Reading substitutions in a nanobody against a plasmid stabilization system protein

The surface this nanobody covers lies in the N-terminal part of its target, a plasmid stabilization system protein. It takes in the tip of the chain, a short strand and neighboring helices, where hydrophobic side chains sit among charged ones. All structures and binding verdicts here come from computation, and none from experiment.

The target sequence is: MVTVAYHPHFEKTIRKISDARVREHVKQQIIKVIENPSTGKPMRYCRKQTREVYIPPFRLSYWYDKRQDTIVFLALYHKDEQ

The starting nanobody is: QVQLQESGGGSVQAGGSLRLSCVASGSVFSAMTMDWYRQAPGKQRELVAGISNTGSTKYGDFVKGRFTISRDNAKNTVYLQMDSLKPEDTAVYYCAAILFPFRSEDDYYWGHGTQVTVSS

Predicted complex (target, then binder):
Amino acid sequence: MVTVAYHPHFEKTIRKISDARVREHVKQQIIKVIENPSTGKPMRYCRKQTREVYIPPFRLSYWYDKRQDTIVFLALYHKDEQ
Amino acid sequence: QVQLQESGGGSVQAGGSLRLSCVASGSVFSAMTMDWYRQAPGKQRELVAGISNTGSTKYGDFVKGRFTISRDNAKNTVYLQMDSLKPEDTAVYYCAAILFPFRSEDDYYWGHGTQVTVSS
């Protein structure tokens, strides 16, 4: 059973999305990550255990600890805004 | 995808009890808020009970302590124990789920519903 948490910044970003198609895409990627947390690419220069999936034009970053089976969704951002 | 399947509906005499179950697909269940809604013919769908991913519960005012919602994350199942049933409880009962932090109506996942019929 995976434990899921959300960084407050991530929550705020999700709640600002008014376009239903964009919300659906983001939701499907969140679900995909919850079902298979290893799906995102590991981030080389960031915090350990941080991964990222691409949701054009956005990127979704999350932290995953396999030993604790825990995901923390960190940010949804455009590549140029990092 | 999240798929929800209700069971446990049926016919019962007034004063009786039923236990509804809803099984959800995948490991995403533990992250979802799970709700029961009901809809009688000619009426709007209304919340019966809800349980958050952390176990916090809420109930529609008409429940008045007669129903209890619970969840078993190991079985990906949410339950609605319905006691002291009345004819006005007759409705189709729907399992519904939503992934925090989403909260728009179109962000919900819905089961197909199960009929509950309470005879006087």
């Amino acid at each position: 059973m995976v434990t899921v948490a959300y960084h407050p910044h991530f929550e705020k970003t999700i709640r600002k999305i008014s376009d239903a198609r964009v919300r659906e895409h983001v939701k499907q990627q969140i679900i995909k990550v919850i079902e298979n947390p290893s799906t995102g690419k590991p981030m080389r220069y960031c915090r350990k255990q941080t991964r990222e999936v691409y949701i054009p034009p956005f990127r979704l970053s999350y932290w995953y600890d396999k030993r604790q089976d825990t995901i923390v969704f960190l940010a949804l951002y455009h590549k140029d805004e990092q | 995808q999240v798929q929800l399947q209700e069971s446990g509906g049926g016919s019962v005499q007034a004063g009786g009890s039923l236990r509804l179950s809803c099984v959800a697909s995948g490991s995403v269940f533990s992250a979802m808020t799970m709700d029961w809604y009901r809809q009688a013919p000619g009426k709007q769908r209304e919340l019966v009970a809800g349980i958050s991913n952390t176990g916090s519960t809420k109930y529609g005012d008409f429940v008045k302590g007669r129903f209890t919602i619970s969840r078993d994350n190991a079985k990906n199942t949410v339950y609605l124990q319905m006691d002291s049933l009345k004819p006005e409880d007759t409705a189709v009962y729907y399992c519904a789920a939503i992934l925090f932090p989403f909260r728009s109506e179109d962000d919900y996942y819905w089961g197909h519903g199960t009929q509950v019929t309470v005879s006087s």

Residues are numbered sequentially along each chain, not by an antibody scheme. Each mutant is made from, and compared with, the parent sequence, meaning the best design so far.

What does Tyr109Asp, in the binder's CDR3, do? It leaves predicted binding about the same, so the parent sequence stays. The tyrosine rests against target Lys27, whereas the shorter aspartate hardly reaches it, and binder Asp107 loses its backbone hydrogen bond to that lysine. These contacts appear dispensable, and the new negative charge brings no evident reward.

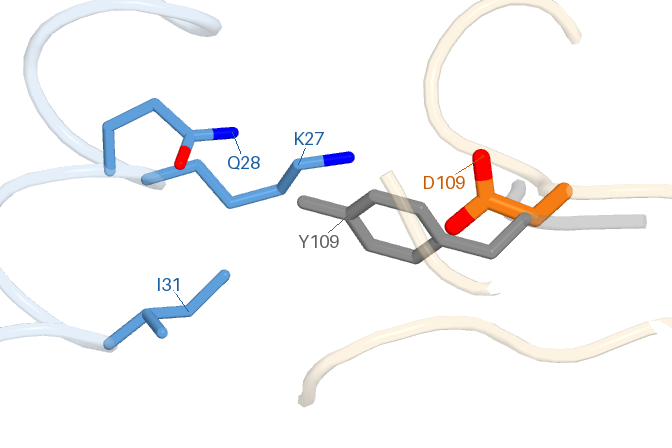
Tyr109Asp is shown with the old side chain in gray, the new one in orange, and target Lys27, Gln28 and Ile31 in blue. Only one of the repeated predictions is pictured each time, with dashes for its possible hydrogen bonds; the text follows the consensus of the predictions, so the two can differ.

How does Leu99Glu, also in CDR3, compare? It is predicted to diminish binding greatly and is discarded. The leucine lies against target Ile30, but with glutamate the binder can no longer be placed reliably. A likely reason is the cost of stripping water from a carboxylate to bury it beside hydrophobic side chains.

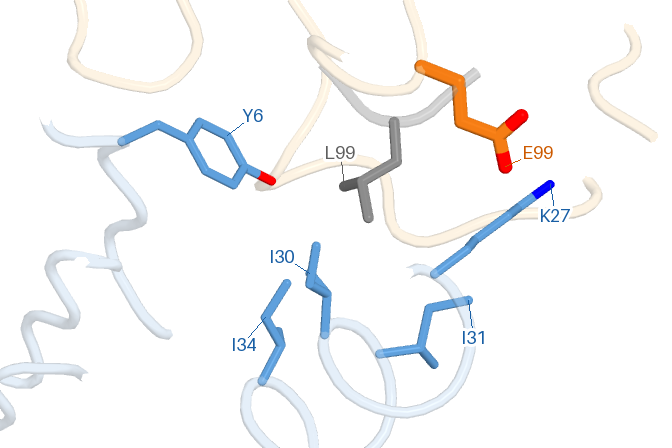
Leu99Glu is shown with target Tyr6, Lys27, Ile30, Ile31 and Ile34.

What follows from Ala31Gly in CDR1? Predicted binding is weaker, and the alanine stays. Its methyl group touches target Val4, while glycine instead makes a backbone hydrogen bond to target Tyr6. Binder Asn53 gains a hydrogen bond to the Val4 backbone, but binder Ser30 and Asn73 lose contact with target Met1. The new bonds seem not to repay the lost packing and glycine's added flexibility.

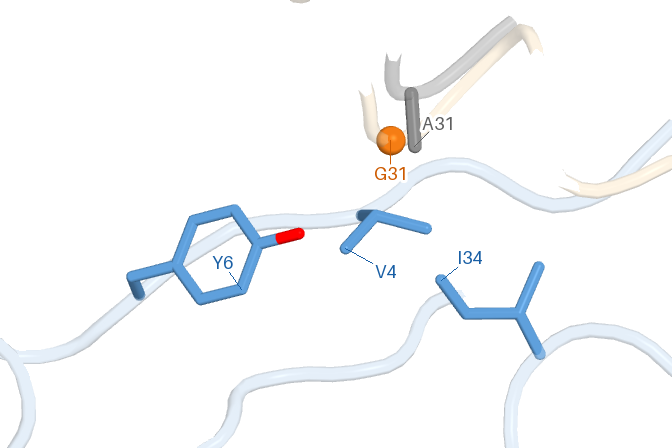
Ala31Gly is shown with target Val4, Tyr6 and Ile34.

How does the binder respond to Phe100Pro in CDR3? The substitution is predicted to improve binding, and this mutant becomes the parent sequence. Phenylalanine contacts target Tyr6 and Glu11 and makes a backbone hydrogen bond to Tyr6. Proline keeps only the Tyr6 packing, and binder Asp106 loses its salt bridge to target Arg23. The contacts do not explain the gain, though a proline next to binder Pro101 may stiffen the loop in a useful shape.

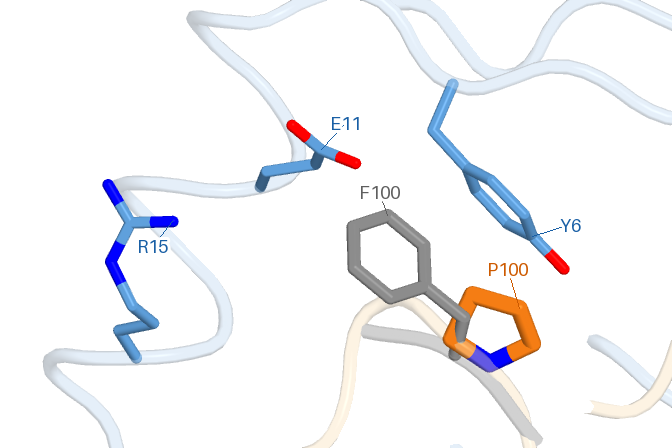
Phe100Pro is shown with target Tyr6, Glu11 and Arg15.

What is the effect of Phe102Trp in CDR3? This mutant is inferior by the computed score and is set aside. Phenylalanine nestles among target Ile14, Arg23, Lys27 and Ile30. Tryptophan keeps most of these neighbors but trades Ile30 for Val26, suggesting that the larger ring system sits differently and fits the site less well.

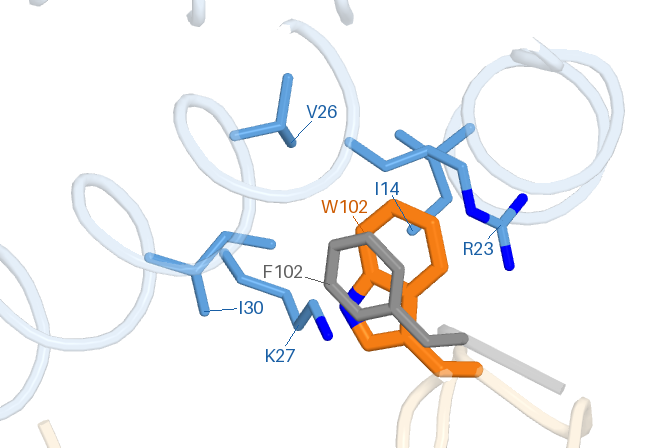
Phe102Trp is shown with target Ile14, Arg23, Val26, Lys27 and Ile30.

What happens with Ser30Asp in CDR1? Predicted binding is essentially unchanged, and serine is retained. Both side chains lie against target Met1. Binder Ala31 loses its packing with target Val4, as does binder Asp107 with target Lys27, at little apparent cost. This position beside the target's N-terminus seems able to accept a charge.

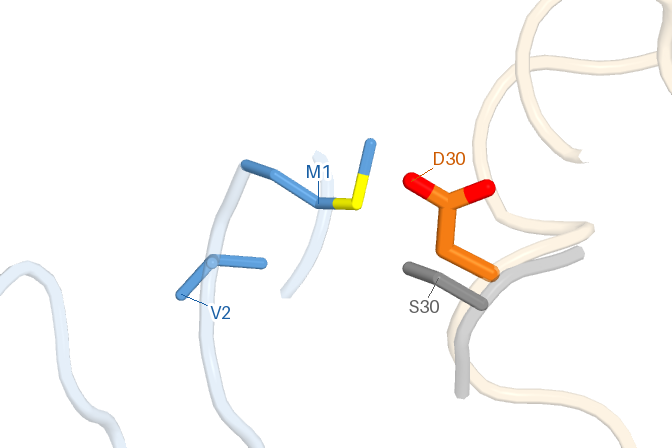
Ser30Asp is shown with target Met1 and Val2.

How does Leu99Asp in CDR3 fare? It is predicted to impair binding and is not kept. In this parent the leucine leans on target Ile31, whereas aspartate only grazes target Tyr6, Lys27 and Ile30. Binder Asp107 also loses its salt bridge to Lys27. As with glutamate, an acid seems a poor replacement for a hydrocarbon side chain here, even with a lysine nearby.

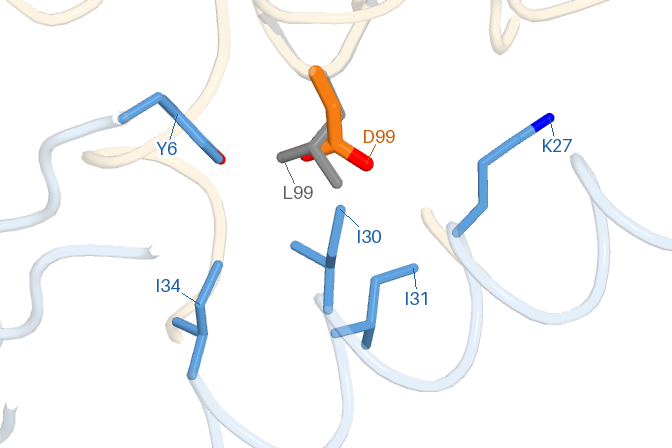
Leu99Asp is shown with target Tyr6, Lys27, Ile30, Ile31 and Ile34.

What does Asp106Ser do in CDR3? The mutant is about level with its parent by the computed score, so aspartate remains. In this parent the aspartate makes only glancing contact with target Arg23, and serine is similarly marginal against target Lys27. With no salt bridge in place at this position, removing the charge probably costs little.

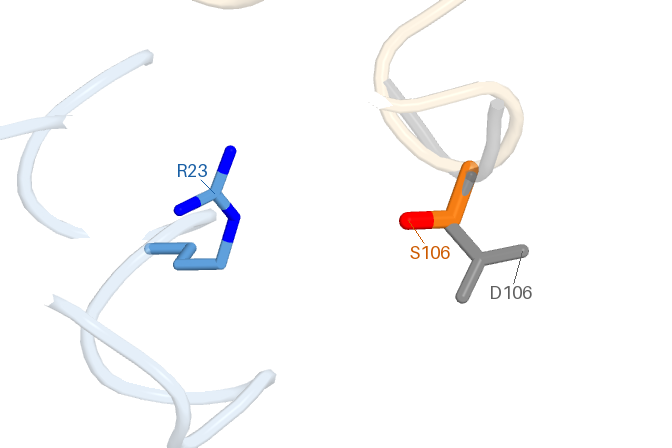
Asp106Ser is shown with target Arg23.

What comes of combining Pro101Tyr and Arg103Thr in CDR3? The pair is predicted to diminish binding, and neither is carried forward. Proline fits against target Tyr6, Phe10 and Ile14, while tyrosine contacts Tyr6 and Glu11. Arginine lies along target Arg15, close to a like charge, and threonine makes no lasting contact. Binder Leu99 gains contact with target Lys27. Lost hydrophobic packing may outweigh any relief of repulsion, but the effects of the two substitutions cannot be separated.

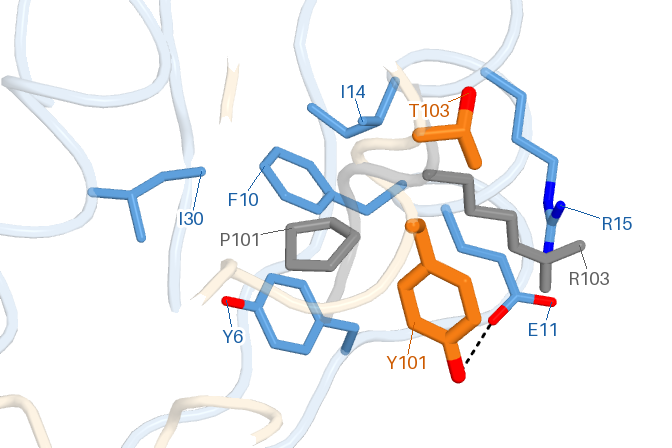
Pro101Tyr and Arg103Thr are shown with target Tyr6, Phe10, Glu11, Ile14, Arg15 and Ile30.

Where does Phe102Ile leave the design? Predicted binding is much weaker, and phenylalanine stays. The CDR3 ring sits among target Ile14, Arg23, Lys27 and Ile30, whereas the isoleucine mutant has no dependable modelled position on the target. Hydrophobicity alone is apparently insufficient: taken with tryptophan, this points to a site that selects for size and shape.

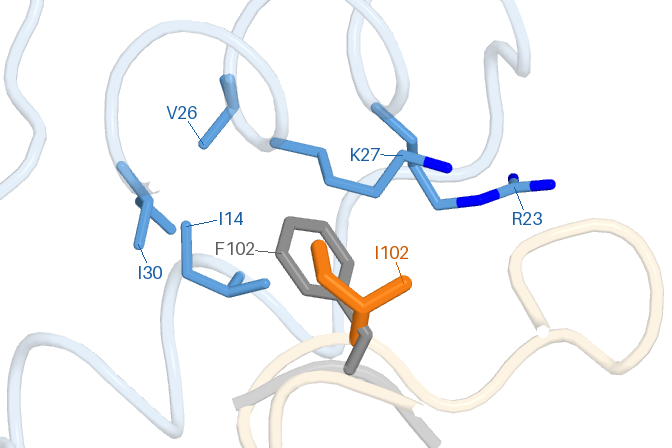
Phe102Ile is shown with target Ile14, Arg23, Val26, Lys27 and Ile30.

How do Arg103Gln and Ser104Asn act together in CDR3? They are predicted to boost binding, and both enter the parent sequence. Glutamine keeps the contact with target Arg15 without placing a positive charge beside it. Asparagine settles against target Arg23, which serine only brushes. Binder Asp106 regains its salt bridge to Arg23, and binder Asp107 gains packing there while losing its packing and salt bridge with target Lys27. Reduced repulsion and closer engagement of Arg23 are both plausible causes, and neither substitution can be credited alone.

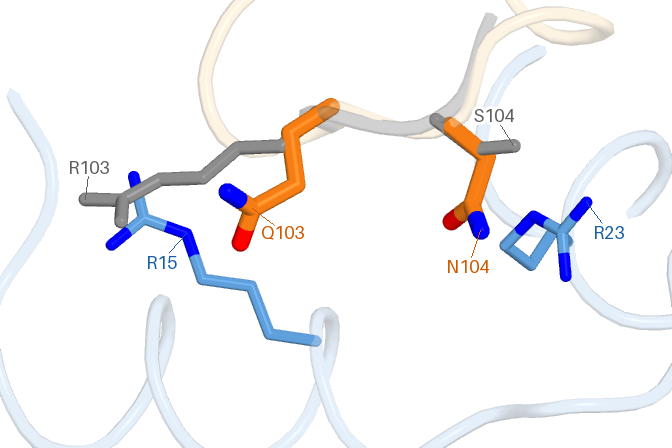
Arg103Gln and Ser104Asn are shown with target Arg15 and Arg23.

What is the result of Ser30Thr in CDR1? It makes no appreciable difference to predicted binding and is not adopted. Threonine contacts target Met1 just as serine does, while binder Ser27 loses a hydrogen bond to target Glu35. Like the aspartate result, this suggests that position 30 tolerates a range of small polar residues.

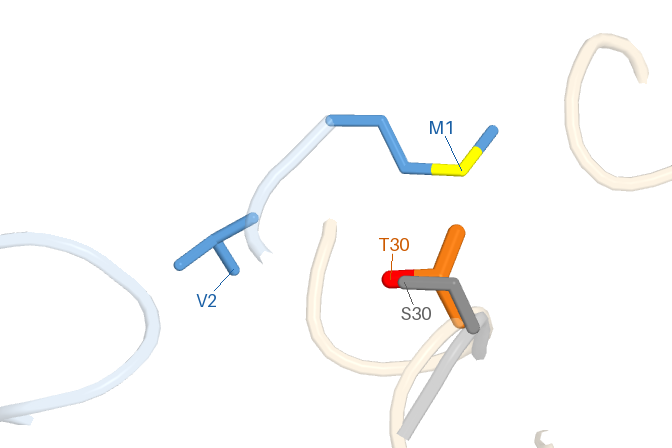
Ser30Thr is shown with target Met1 and Val2.

What about Pro100Leu together with Gln103Glu in CDR3? The mutant is far inferior by the computed score, and both substitutions are dropped. Leucine replaces proline's packing against target Tyr6 with a backbone hydrogen bond. Glutamate lies along target Arg15 as glutamine does, without forming a salt bridge. Binder Asp107 recovers its salt bridge to target Lys27, and binder Ser27 loses its bond to target Glu35. These shifts hardly explain so large a fall. Losing proline's rigidity would fit the earlier result at position 100, but the glutamate may also contribute.

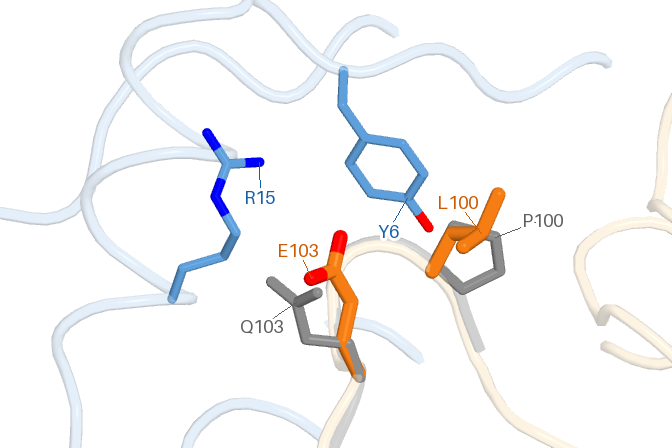
Pro100Leu and Gln103Glu are shown with target Tyr6 and Arg15.

How does the CDR3 pairing of Leu99Asp and Asp106Phe turn out? It is predicted to impair binding severely, so the parent sequence stands. In the parent, leucine touches target Ile30 and Asp106 forms a salt bridge with target Arg23. The mutant yields no trustworthy model of the complex. Leu99Asp was unfavorable alone in an earlier parent, and removing the salt bridge may add to the damage, although Asp106Phe is not tested separately.

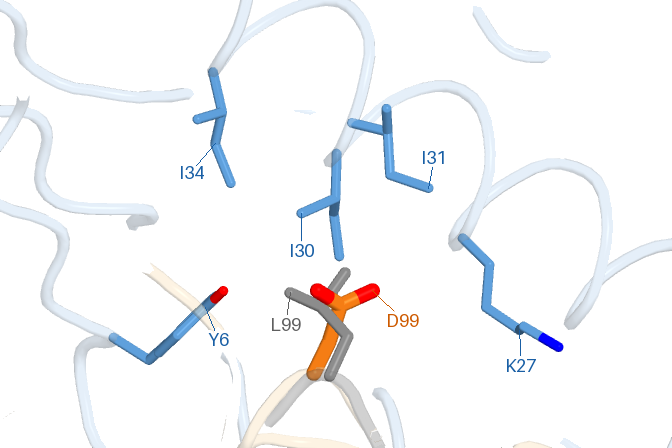
Leu99Asp, one substitution of this pair, is shown with target Tyr6, Lys27, Ile30, Ile31 and Ile34.

What does Leu99Phe do in CDR3? It is predicted to boost binding greatly and joins the parent sequence. Where leucine contacts target Ile30, the ring spans Lys27, Ile30 and Ile31. Backbone hydrogen bonds also appear between binder Ser30 and target Val2, binder Ala31 and target Tyr6, and binder Pro100 and target Arg15, while the bond from binder Ser27 to target Glu35 is lost. The broader nonpolar side chain probably fills this patch better and helps seat both loops, consistent with the poor showing of the acids.

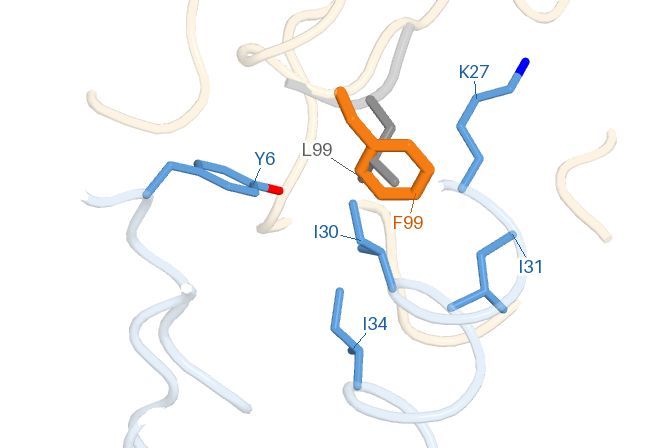
Leu99Phe is shown with target Tyr6, Lys27, Ile30, Ile31 and Ile34.

How does Phe102Lys in CDR3 compare with this parent? Predicted binding is far weaker, and the substitution is rejected. Phenylalanine is surrounded by target Ile14, Arg23, Val26, Lys27 and Ile30, but with lysine no binding arrangement is predicted with confidence. Lysine lacks the ring shape this site seems to prefer, and its charge would probably be repelled by Arg23 and Lys27.

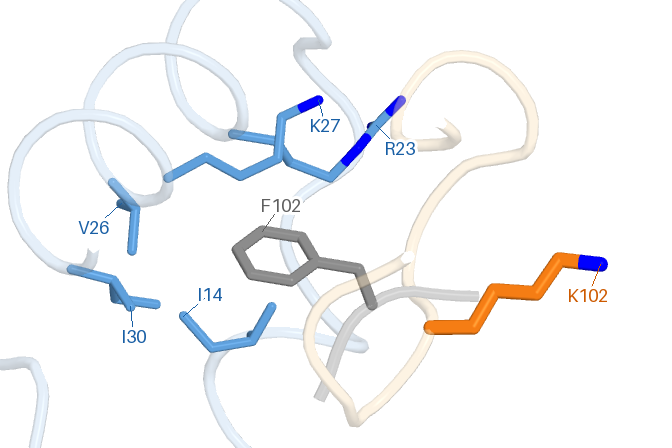
Phe102Lys is laid onto the parent's pose and shown with target Ile14, Arg23, Val26, Lys27 and Ile30.

What is the effect of Ser27Ala in CDR1? Predicted binding holds about steady, and serine is kept. In this parent the serine only skims target Val2, Ile34 and Glu35, and alanine skims Val2 and Ile34. The hydroxyl no longer bonds to Glu35, so there is presumably little to lose by removing it.

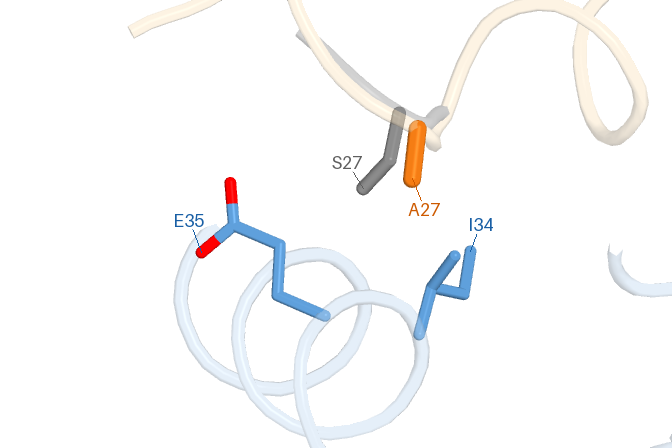
Ser27Ala is shown with target Ile34 and Glu35.

The best design overall carries Leu99Phe, Phe100Pro, Arg103Gln and Ser104Asn, all in CDR3. It is far superior to the starting nanobody by the computed score, and its interface is modelled with confidence.

Its sequence is: QVQLQESGGGSVQAGGSLRLSCVASGSVFSAMTMDWYRQAPGKQRELVAGISNTGSTKYGDFVKGRFTISRDNAKNTVYLQMDSLKPEDTAVYYCAAIFPPFQNEDDYYWGHGTQVTVSS

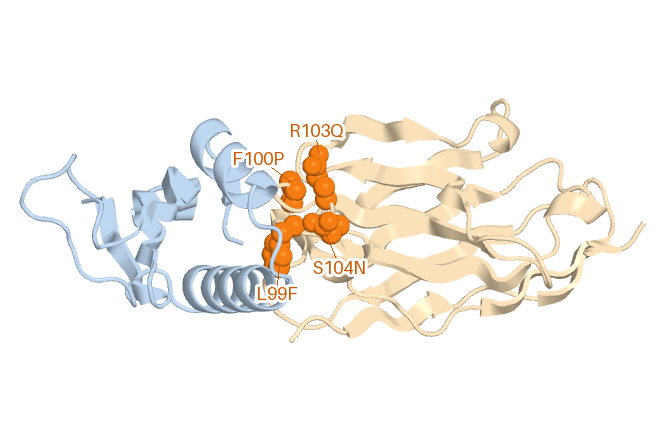
The whole final complex is shown with the target in pale blue, the binder in pale orange, and the side chains that differ from the start as orange spheres.

For this target, the predictions favor a hydrophobic CDR3 core with polar residues beside it. Phenylalanine is preferred at binder position 99, across target Lys27, Ile30 and Ile31, and at 102, among target Ile14, Arg23, Val26, Lys27 and Ile30. Between them, prolines at 100 and 101 cover target Tyr6, with the second reaching Phe10, Glu11 and Ile14, although the evidence for Pro101 comes only from a double mutant. Binder Gln103 and Asn104 are favored as a pair of neutral amides facing target Arg15 and Arg23, and binder Asp106 and Asp107 form salt bridges with Arg23 in the final model.

In CDR1, the predictions favor alanine over glycine at 31, against target Val4, while binder Val28, never varied, covers target Ile31 and Ile34. Binder positions 27, 30 and 109 tolerate the substitutions tried, as does 106 when serine replaces an aspartate that is not in a salt bridge. The predictions argue against acids at 99 and against tryptophan, isoleucine or lysine at 102. They also disfavor the pairs Pro101Tyr with Arg103Thr, Pro100Leu with Gln103Glu, and Leu99Asp with Asp106Phe.